Scientist: This site on NirD, the small subunit of bacterial nitrite reductase, mixes hydrophobic side chains with charges and exposed backbone. How can a minibinder cover the greasy parts while satisfying the polar ones?

The target is MQFSQSIATTWITVCSLEDIIPNTGVCALVNDQQVAIFRVGQDQLYAIDNYDPFSKAYVLSRGIVGDRNGIPKVASPIYKQNFNLKTGECFDDSAVTIRTFAVQLIDNQVQIGLS

The starting binder is MVYEKEVSKEEALELAEILKKIVKKVEEKGEDYVYVDERDHAKKQGFLFDAAFLYDGLVYFVAIWKKNGKYKFNFVVIDYEEYLQ

The predicted pose of the binder on its target:
């Protein structure tokens, strides 16, 4: 039974692009979920769960943005585990993956997609 | 130490008021204050409190936000030496 196939992505505007300093993150509360949103360079955007499963604190938006061989990542500010911003996979523990969120830039507005 | 609980709006407001007073005392003491009360929040509606701070060798991460018609309280404390590693 597949009645859920018709659920459309709901896009929620959270800020303008300029509200996010390049190579940093911000946190938004989107549909009761803490979403960490990162700006890499001028206009590359990524969104992941703000929850750090290693420290159990909601802190990933405060992490250090970087890359590993061209793959954008964030290091948790607490125990320094690195998360792939595209996939949510932890570089330091292959058993750990965190949720990612769709993000888009429309008319200079940052939007988070929820299914 | 990790503590997480779902609380009513009234309880969340009381907790946030207490935590603001604690952070004020930490700021008044602090030589080594790791802060933030002014968060990098792109969308702030639903947050009552969000801070990280150092006090007496312990680092605290505390958040209170709206979730499912109630509020979530997340409170994490770690040793400062562990935080530095």
């Amino acid at each position: 039974m597949q009645f859920s196939q018709s659920i459309a992505t709901t896009w929620i505007t959270v800020c303008s692009l300029e509200d996010i300093i390049p190579n940093t993150g911000v946190c938004a509360l989107v549909n009761d979920q803490q979403v960490a949103i990162f700006r890499v360079g001028q206009d590359q955007l990524y969104a992941i769960d703000n929850y750090d499963p290693f420290s159990k604190a909601y802190v990933l938006s405060r992490g250090i943005v970087g890359d590993r061989n061209g793959i954008p990542k964030v290091a948790s500010p607490i125990y320094k585990q690195n998360f792939n911003l595209k996939t949510g996979e932890c570089f330091d523990d292959s058993a750990v993956t965190i949720r990612t969120f769709a993000v888009q830039l429309i008319d200079n507005q940052v939007q988070i997609g929820l299914s | 130490m990790v503590y997480e609980k779902e609380v009513s709006k009234e309880e969340a407001l009381e907790l946030a008021e207490i935590l603001k007073k604690i952070v004020k005392k930490v700021e008044e003491k602090g030589e080594d204050y790791v802060y933030v009360d002014e968060r990098d929040h792109a969308k702030k509606q639903g947050f009552l409190f969000d801070a990280a701070f150092l006090y007496d060798g312990l680092v605290y991460f505390v958040a209170i936000w709206k979730k499912n018609g109630k509020y979530k309280f997340n409170f994490v404390v770690i040793d400062y030496e562990e935080y530095l590693q």

Colleague: It has to match both shape and chemistry. All the structures and outcomes here are computed, with no experimental test behind them.

Scientist: Take V62P+K67Q, on binder strand 4. V62 has no steady contact, and K67 grazes target D32.

Colleague: That variant is predicted to bind much more weakly, with no reliable pose. Proline lacks a backbone amide hydrogen, so it may disrupt the strand.

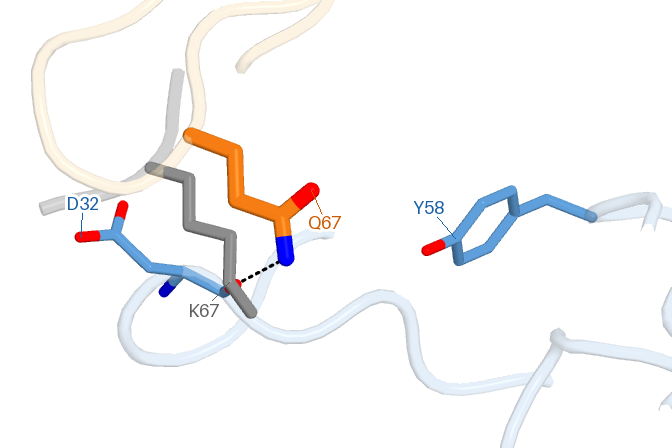
K67Q near target D32 and Y58, with the old side chain gray, the new one orange and target residues blue. These views use one predicted model apiece and draw its polar contacts as dashes; the text goes by what most predictions agree on, which may be fewer bonds.

Scientist: What about K43Y+W65M? Loop residue K43 lies against target V14 and A28, and W65, on strand 4, covers target L29, Q34 and Y58.

Colleague: The pair is predicted to weaken binding greatly, leaving the placement uncertain. Losing tryptophan's broad ring is a plausible cause, though neither substitution is isolated.

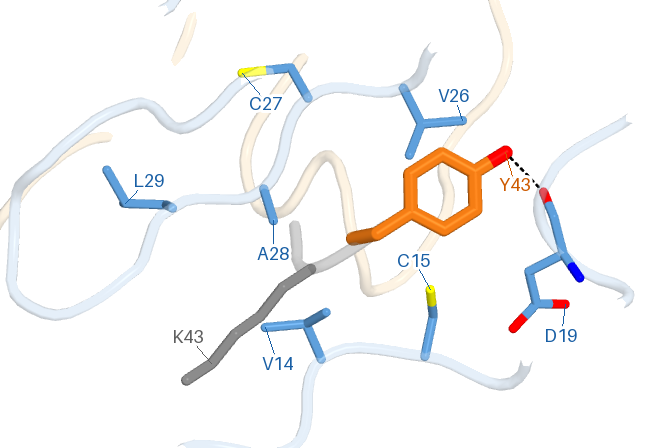
K43Y near target V14, V26 and A28.

Scientist: And G46W+I78L? Loop residue G46 brushes target L29, while binder I78, on strand 5, meets target Y79.

Colleague: Predicted binding is far weaker, and no dependable pose emerges. Perhaps the loop needs glycine's flexibility, or the strand prefers a beta-branched residue.

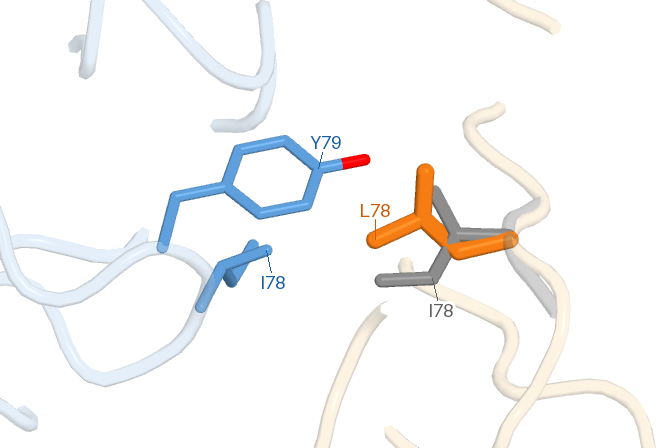
Binder I78L, laid onto the earlier pose, near target I78 and Y79.

Scientist: In A42L+F47H+A52N, loop residue A42 touches target C15 and V26 and pairs backbones with C27. Binder F47, in the same loop, covers target L29 and Q34, and A52, on strand 3, grazes target R62.

Colleague: It is predicted to bind much more weakly. No clear pose results, but exchanging hydrophobic residues for polar ones may cost packing.

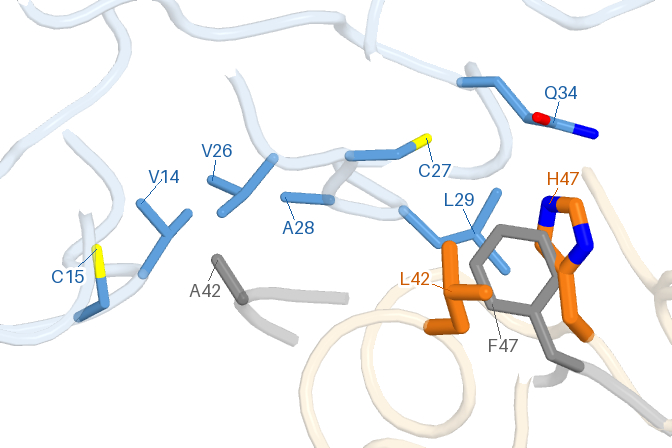
A42L+F47H, laid onto the earlier pose, near target C27, L29 and Q34.

Scientist: How does M1E+V23A+H41F fare? M1 on strand 1 and V23 in helix 1 lack steady contacts, and loop residue H41 skims target C27.

Colleague: It is predicted to weaken binding. F41 reaches target C15, D19 and V26, but the pose shifts and neighboring loop residues lose packing, which may outweigh the gains.

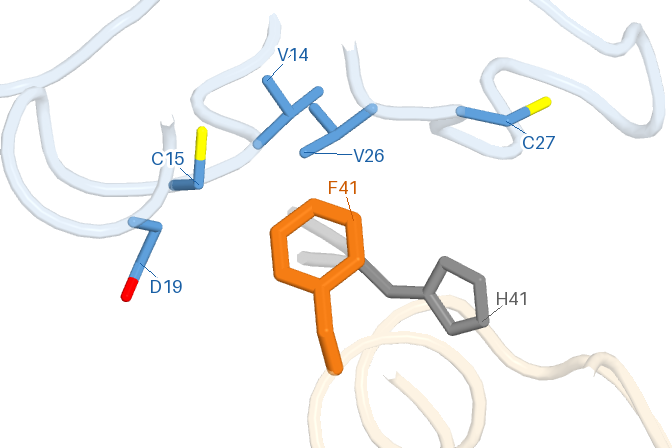
H41F near target C15, D19 and V26, with the old binder laid onto the new pose.

Scientist: Consider A51M+V76F. A51 on strand 3 brushes target R62, and V76 on strand 5 rests against target A57.

Colleague: Predicted binding is about the same. F76 adds target S55, I78 and Y79, while binder A42 loses target V26. Touching more residues need not help.

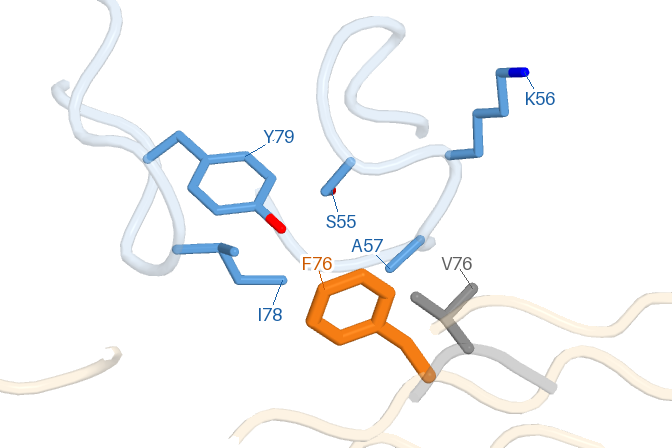
V76F near target S55, A57, I78 and Y79.

Scientist: What of K43Q+Q45R+W65R? K43 and W65 pack as before, and loop residue Q45 lightly meets target L29.

Colleague: This variant is predicted to bind far more weakly and has no trustworthy pose. Two arginines may be poor neighbors for the target's hydrophobic L29.

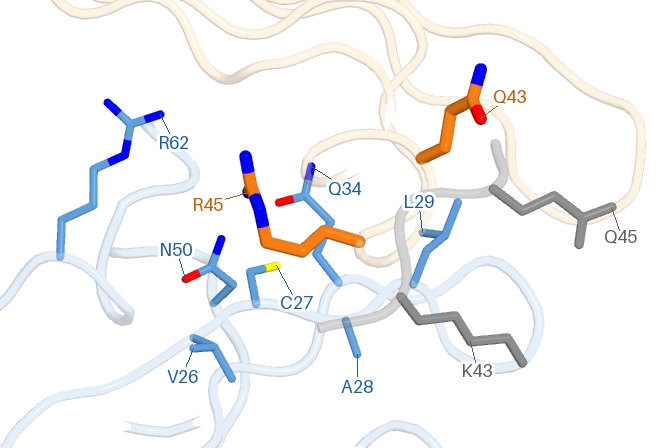
K43Q+Q45R, laid onto the earlier pose, near target A28, L29 and Q34.

Scientist: And D40F+A42M+Y83M? Loop residues D40 and A42 both touch target V26 and pair backbones with C27. Binder Y83, in helix 2, meets target I78 and bonds through its backbone to K80.

Colleague: Little change in binding is predicted. M83 keeps those contacts, while both bonds to target C27 disappear, suggesting they are dispensable.

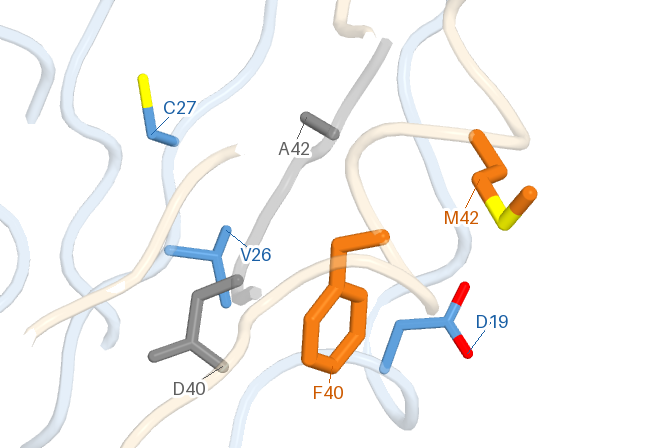
D40F+A42M near target V26 and C27, with the old binder laid onto the new pose.

Scientist: In K67H+E82Q, K67 grazes target D32, and E82, in helix 2, packs against and hydrogen-bonds to target Y79.

Colleague: Predicted binding holds level. H67 settles against target D32, and Q82 keeps the packing without the hydrogen bond, which may contribute little.

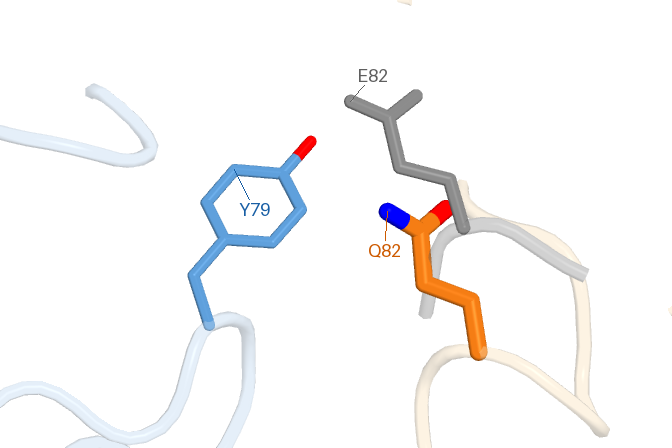
E82Q beside target Y79.

Scientist: What about F61I+K67E? F61, on strand 4, covers target V59 and I78, with K67 beside target D32.

Colleague: Together they are predicted to weaken binding sharply. The pose shifts, and I61 touches target V59 and R62 but misses I78. The lost ring could matter, as could placing an acid near target D32.

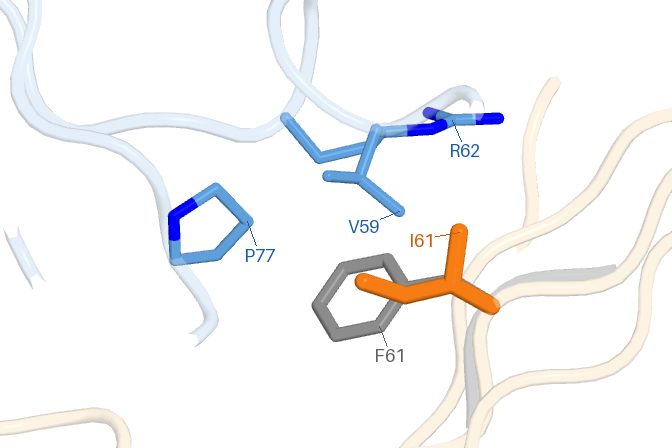
F61I near target V59, R62 and P77, with the old binder laid onto the new pose.

Scientist: And A63K+G69K? A63 on strand 4 skims target Q34, while loop residue G69 has no steady partner.

Colleague: The variant is predicted to bind more weakly. K63 reaches target Y58 but sits near R62, probably repelling that arginine, and binder W65 loses target Q34.

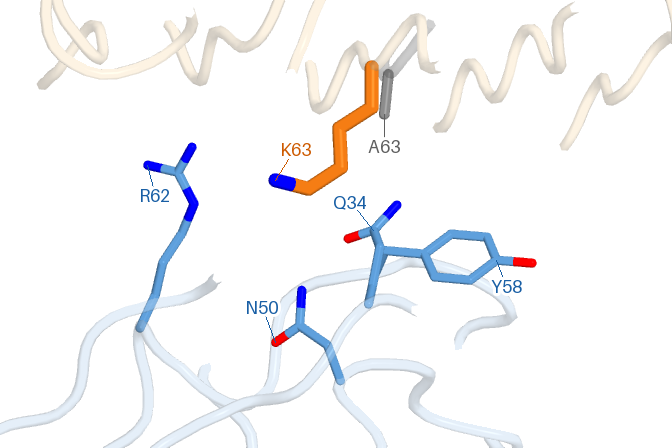
A63K near target Q34, Y58 and R62.

Scientist: Take F47W+N74F+E82H. F47 covers target L29 and Q34, and E82 bonds to target Y79. N74, on strand 5, touches target Y58 and bonds to the backbone of K56.

Colleague: Much weaker binding is predicted, without a reliable pose. The larger rings may crowd the interface, and F74 cannot make asparagine's side-chain hydrogen bond.

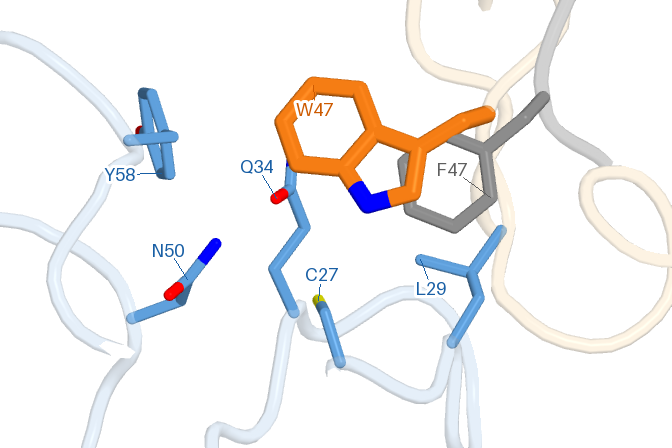
F47W, laid onto the earlier pose, near target L29, Q34 and Y58.

Scientist: How about E82F+Y83F, where helix 2 meets target I78, Y79 and K80?

Colleague: Predicted binding hardly moves. F82 lies against target Y79, and F83 loses target I78 but retains the backbone bond to K80. These positions seem tolerant.

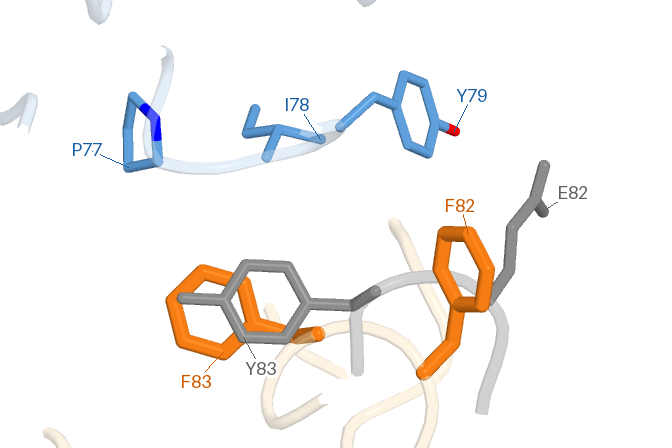
E82F+Y83F near target P77, I78 and Y79.

Scientist: And D40E+K43L+F61Y? D40 meets target V26 and C27, K43 target V14 and A28, and F61 target V59 and I78.

Colleague: It is predicted to bind about as tightly, so the start remains the running best. E40 loses its backbone bond, and L43 moves to target C15 and V26. Y61 keeps both partners, probably because it retains a ring.

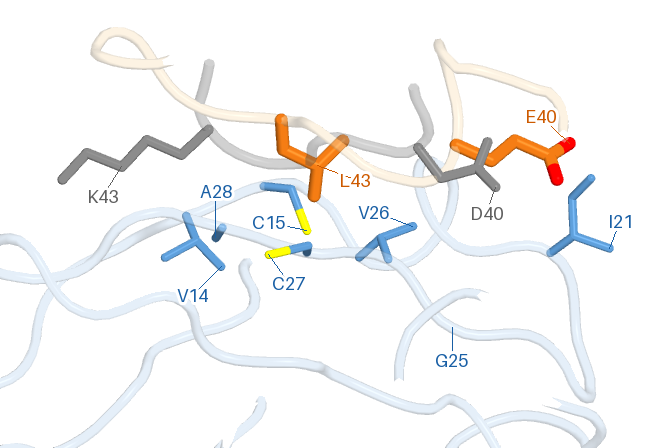
D40E+K43L near target C15, V26 and C27.

Scientist: Consider K67Q+N74Q. K67 brushes target D32, and N74 touches target Y58 while bonding to the backbone of K56.

Colleague: This pair is predicted to strengthen binding and becomes the running best. Q74 lies against target A57 and Y58, bonding to the latter's backbone, and binder F61 gains target P77. Q67 makes only glancing contacts, so the longer reach of Q74 may be what helps, although the substitutions are not separated.

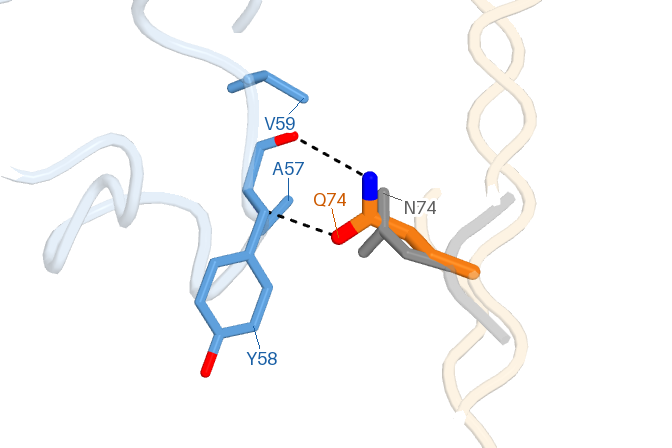
N74Q near target A57 and Y58, with the old binder laid onto the new pose.

Scientist: From there, what does H41M+W65L+I78R do? H41 now touches target V26 and C27, bonding to the latter's backbone. W65 covers target L29 and Y58, and binder I78 meets target I78.

Colleague: It is predicted to weaken binding greatly. M41 reaches target C15 and D19, and R78 bonds to the backbone of target I78. However, L65 loses target Y58, and Q74 loses its bond there, suggesting that tryptophan helps organize this patch.

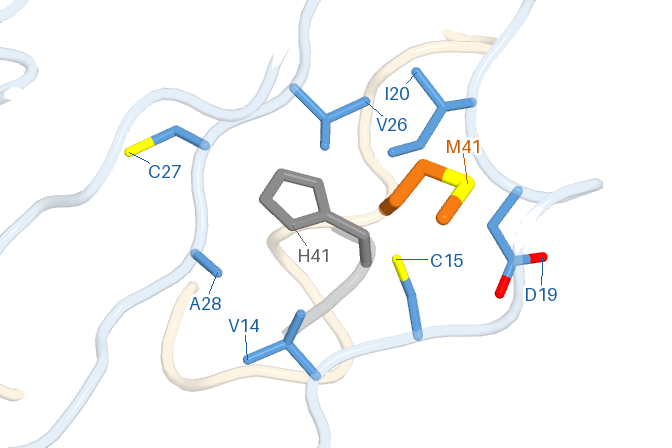
H41M near target C15, D19 and V26.

Scientist: And F61Y+Q67R? F61 rests against target R62, P77 and I78, while Q67 skims target D32 and Y58.

Colleague: That variant is predicted to bind more weakly. Y61 keeps those partners and R67 hydrogen-bonds to target Y58, while binder Y83 loses target P77. The contacts offer no clear explanation.

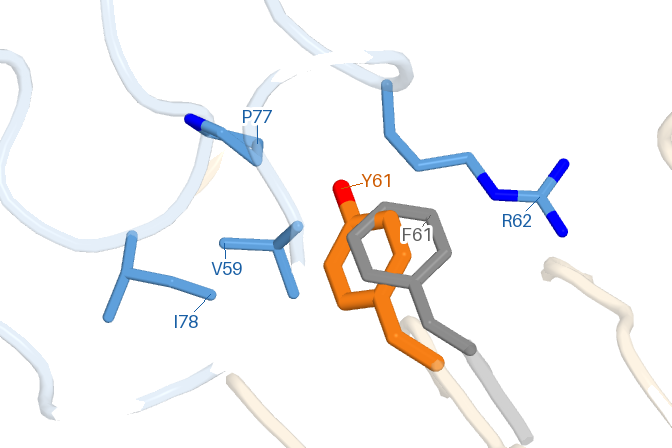
F61Y near target V59, R62, P77 and I78.

Scientist: What about H41P+K44L+A63L? H41 bonds to the backbone of target C27, while loop residue K44 and strand residue A63 have no steady contacts now.

Colleague: The variant is predicted to bind more tightly and becomes the running best. P41 loses steady contact, L44 grazes target V14, C27 and A28, and L63 brushes target Q34, N50 and Y58. On binder strand 2, D37 gains a backbone bond to target R62, and R39 bonds to the backbone of target G25 and touches V26. A reshaped loop may bring that strand into play, but no single substitution can take the credit.

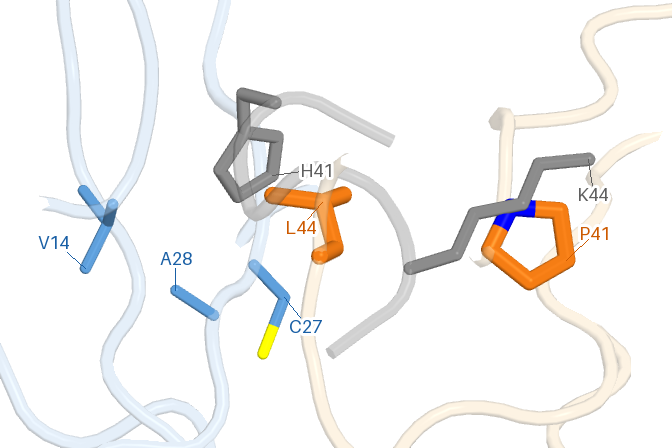
H41P+K44L near target V14, C27 and A28, with the old binder laid onto the new pose.

Scientist: And E4L+E82K? E4 on strand 1 grazes target Y58, and the backbone of E82 bonds to target K80.

Colleague: Predicted binding is essentially unchanged, so neither is kept. L4 settles against target Y58, while K82 only brushes target K80. Gain and loss may cancel.

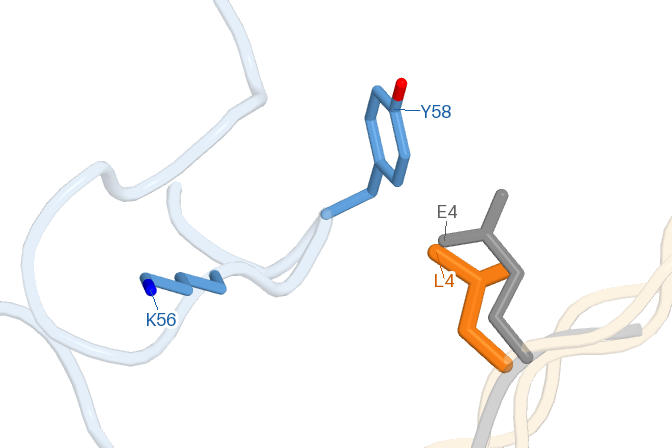
E4L near target K56 and Y58.

Scientist: Which design comes out best overall?

Colleague: The one carrying H41P+K44L+A63L+K67Q+N74Q, which is predicted to bind more tightly than the start.

Its sequence is MVYEKEVSKEEALELAEILKKIVKKVEEKGEDYVYVDERDPAKLQGFLFDAAFLYDGLVYFVLIWKQNGKYKFQFVVIDYEEYLQ

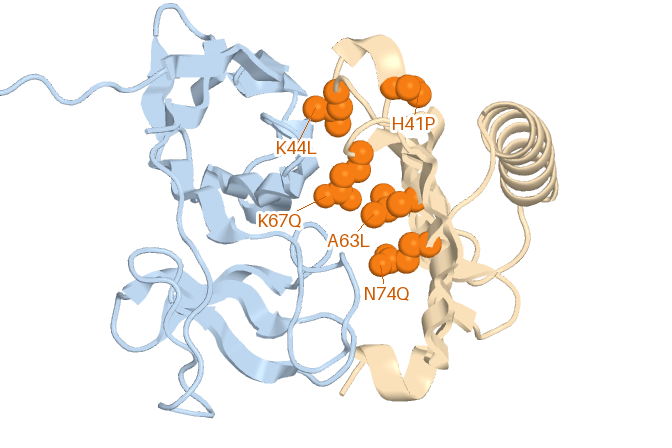
The whole complex, with the target pale blue, the binder pale orange and side chains that differ from the start as orange spheres.

Scientist: So what does this target want from a binder?

Colleague: The predictions favor aromatic cover for its hydrophobic patches: F47 over target C27 to L29, W65 over target L29 and Y58, and F61 over target V59, P77 and I78. Around these, they favor polar side chains reaching the target's backbone, with Q74 bonding to Y58, Q67 to D32 and R39 to G25. Binder acids D37 and D50 pair with target R62. Proline at binder position 41 and leucines at 44 and 63 are favored as a set, while positions 82 and 83 accept varied side chains.

The predictions argue against proline within strand 4, a positive charge at binder position 63, replacing F47, and removing the rings at 61 or 65. Each warning is an inference, since those substitutions all come in combinations.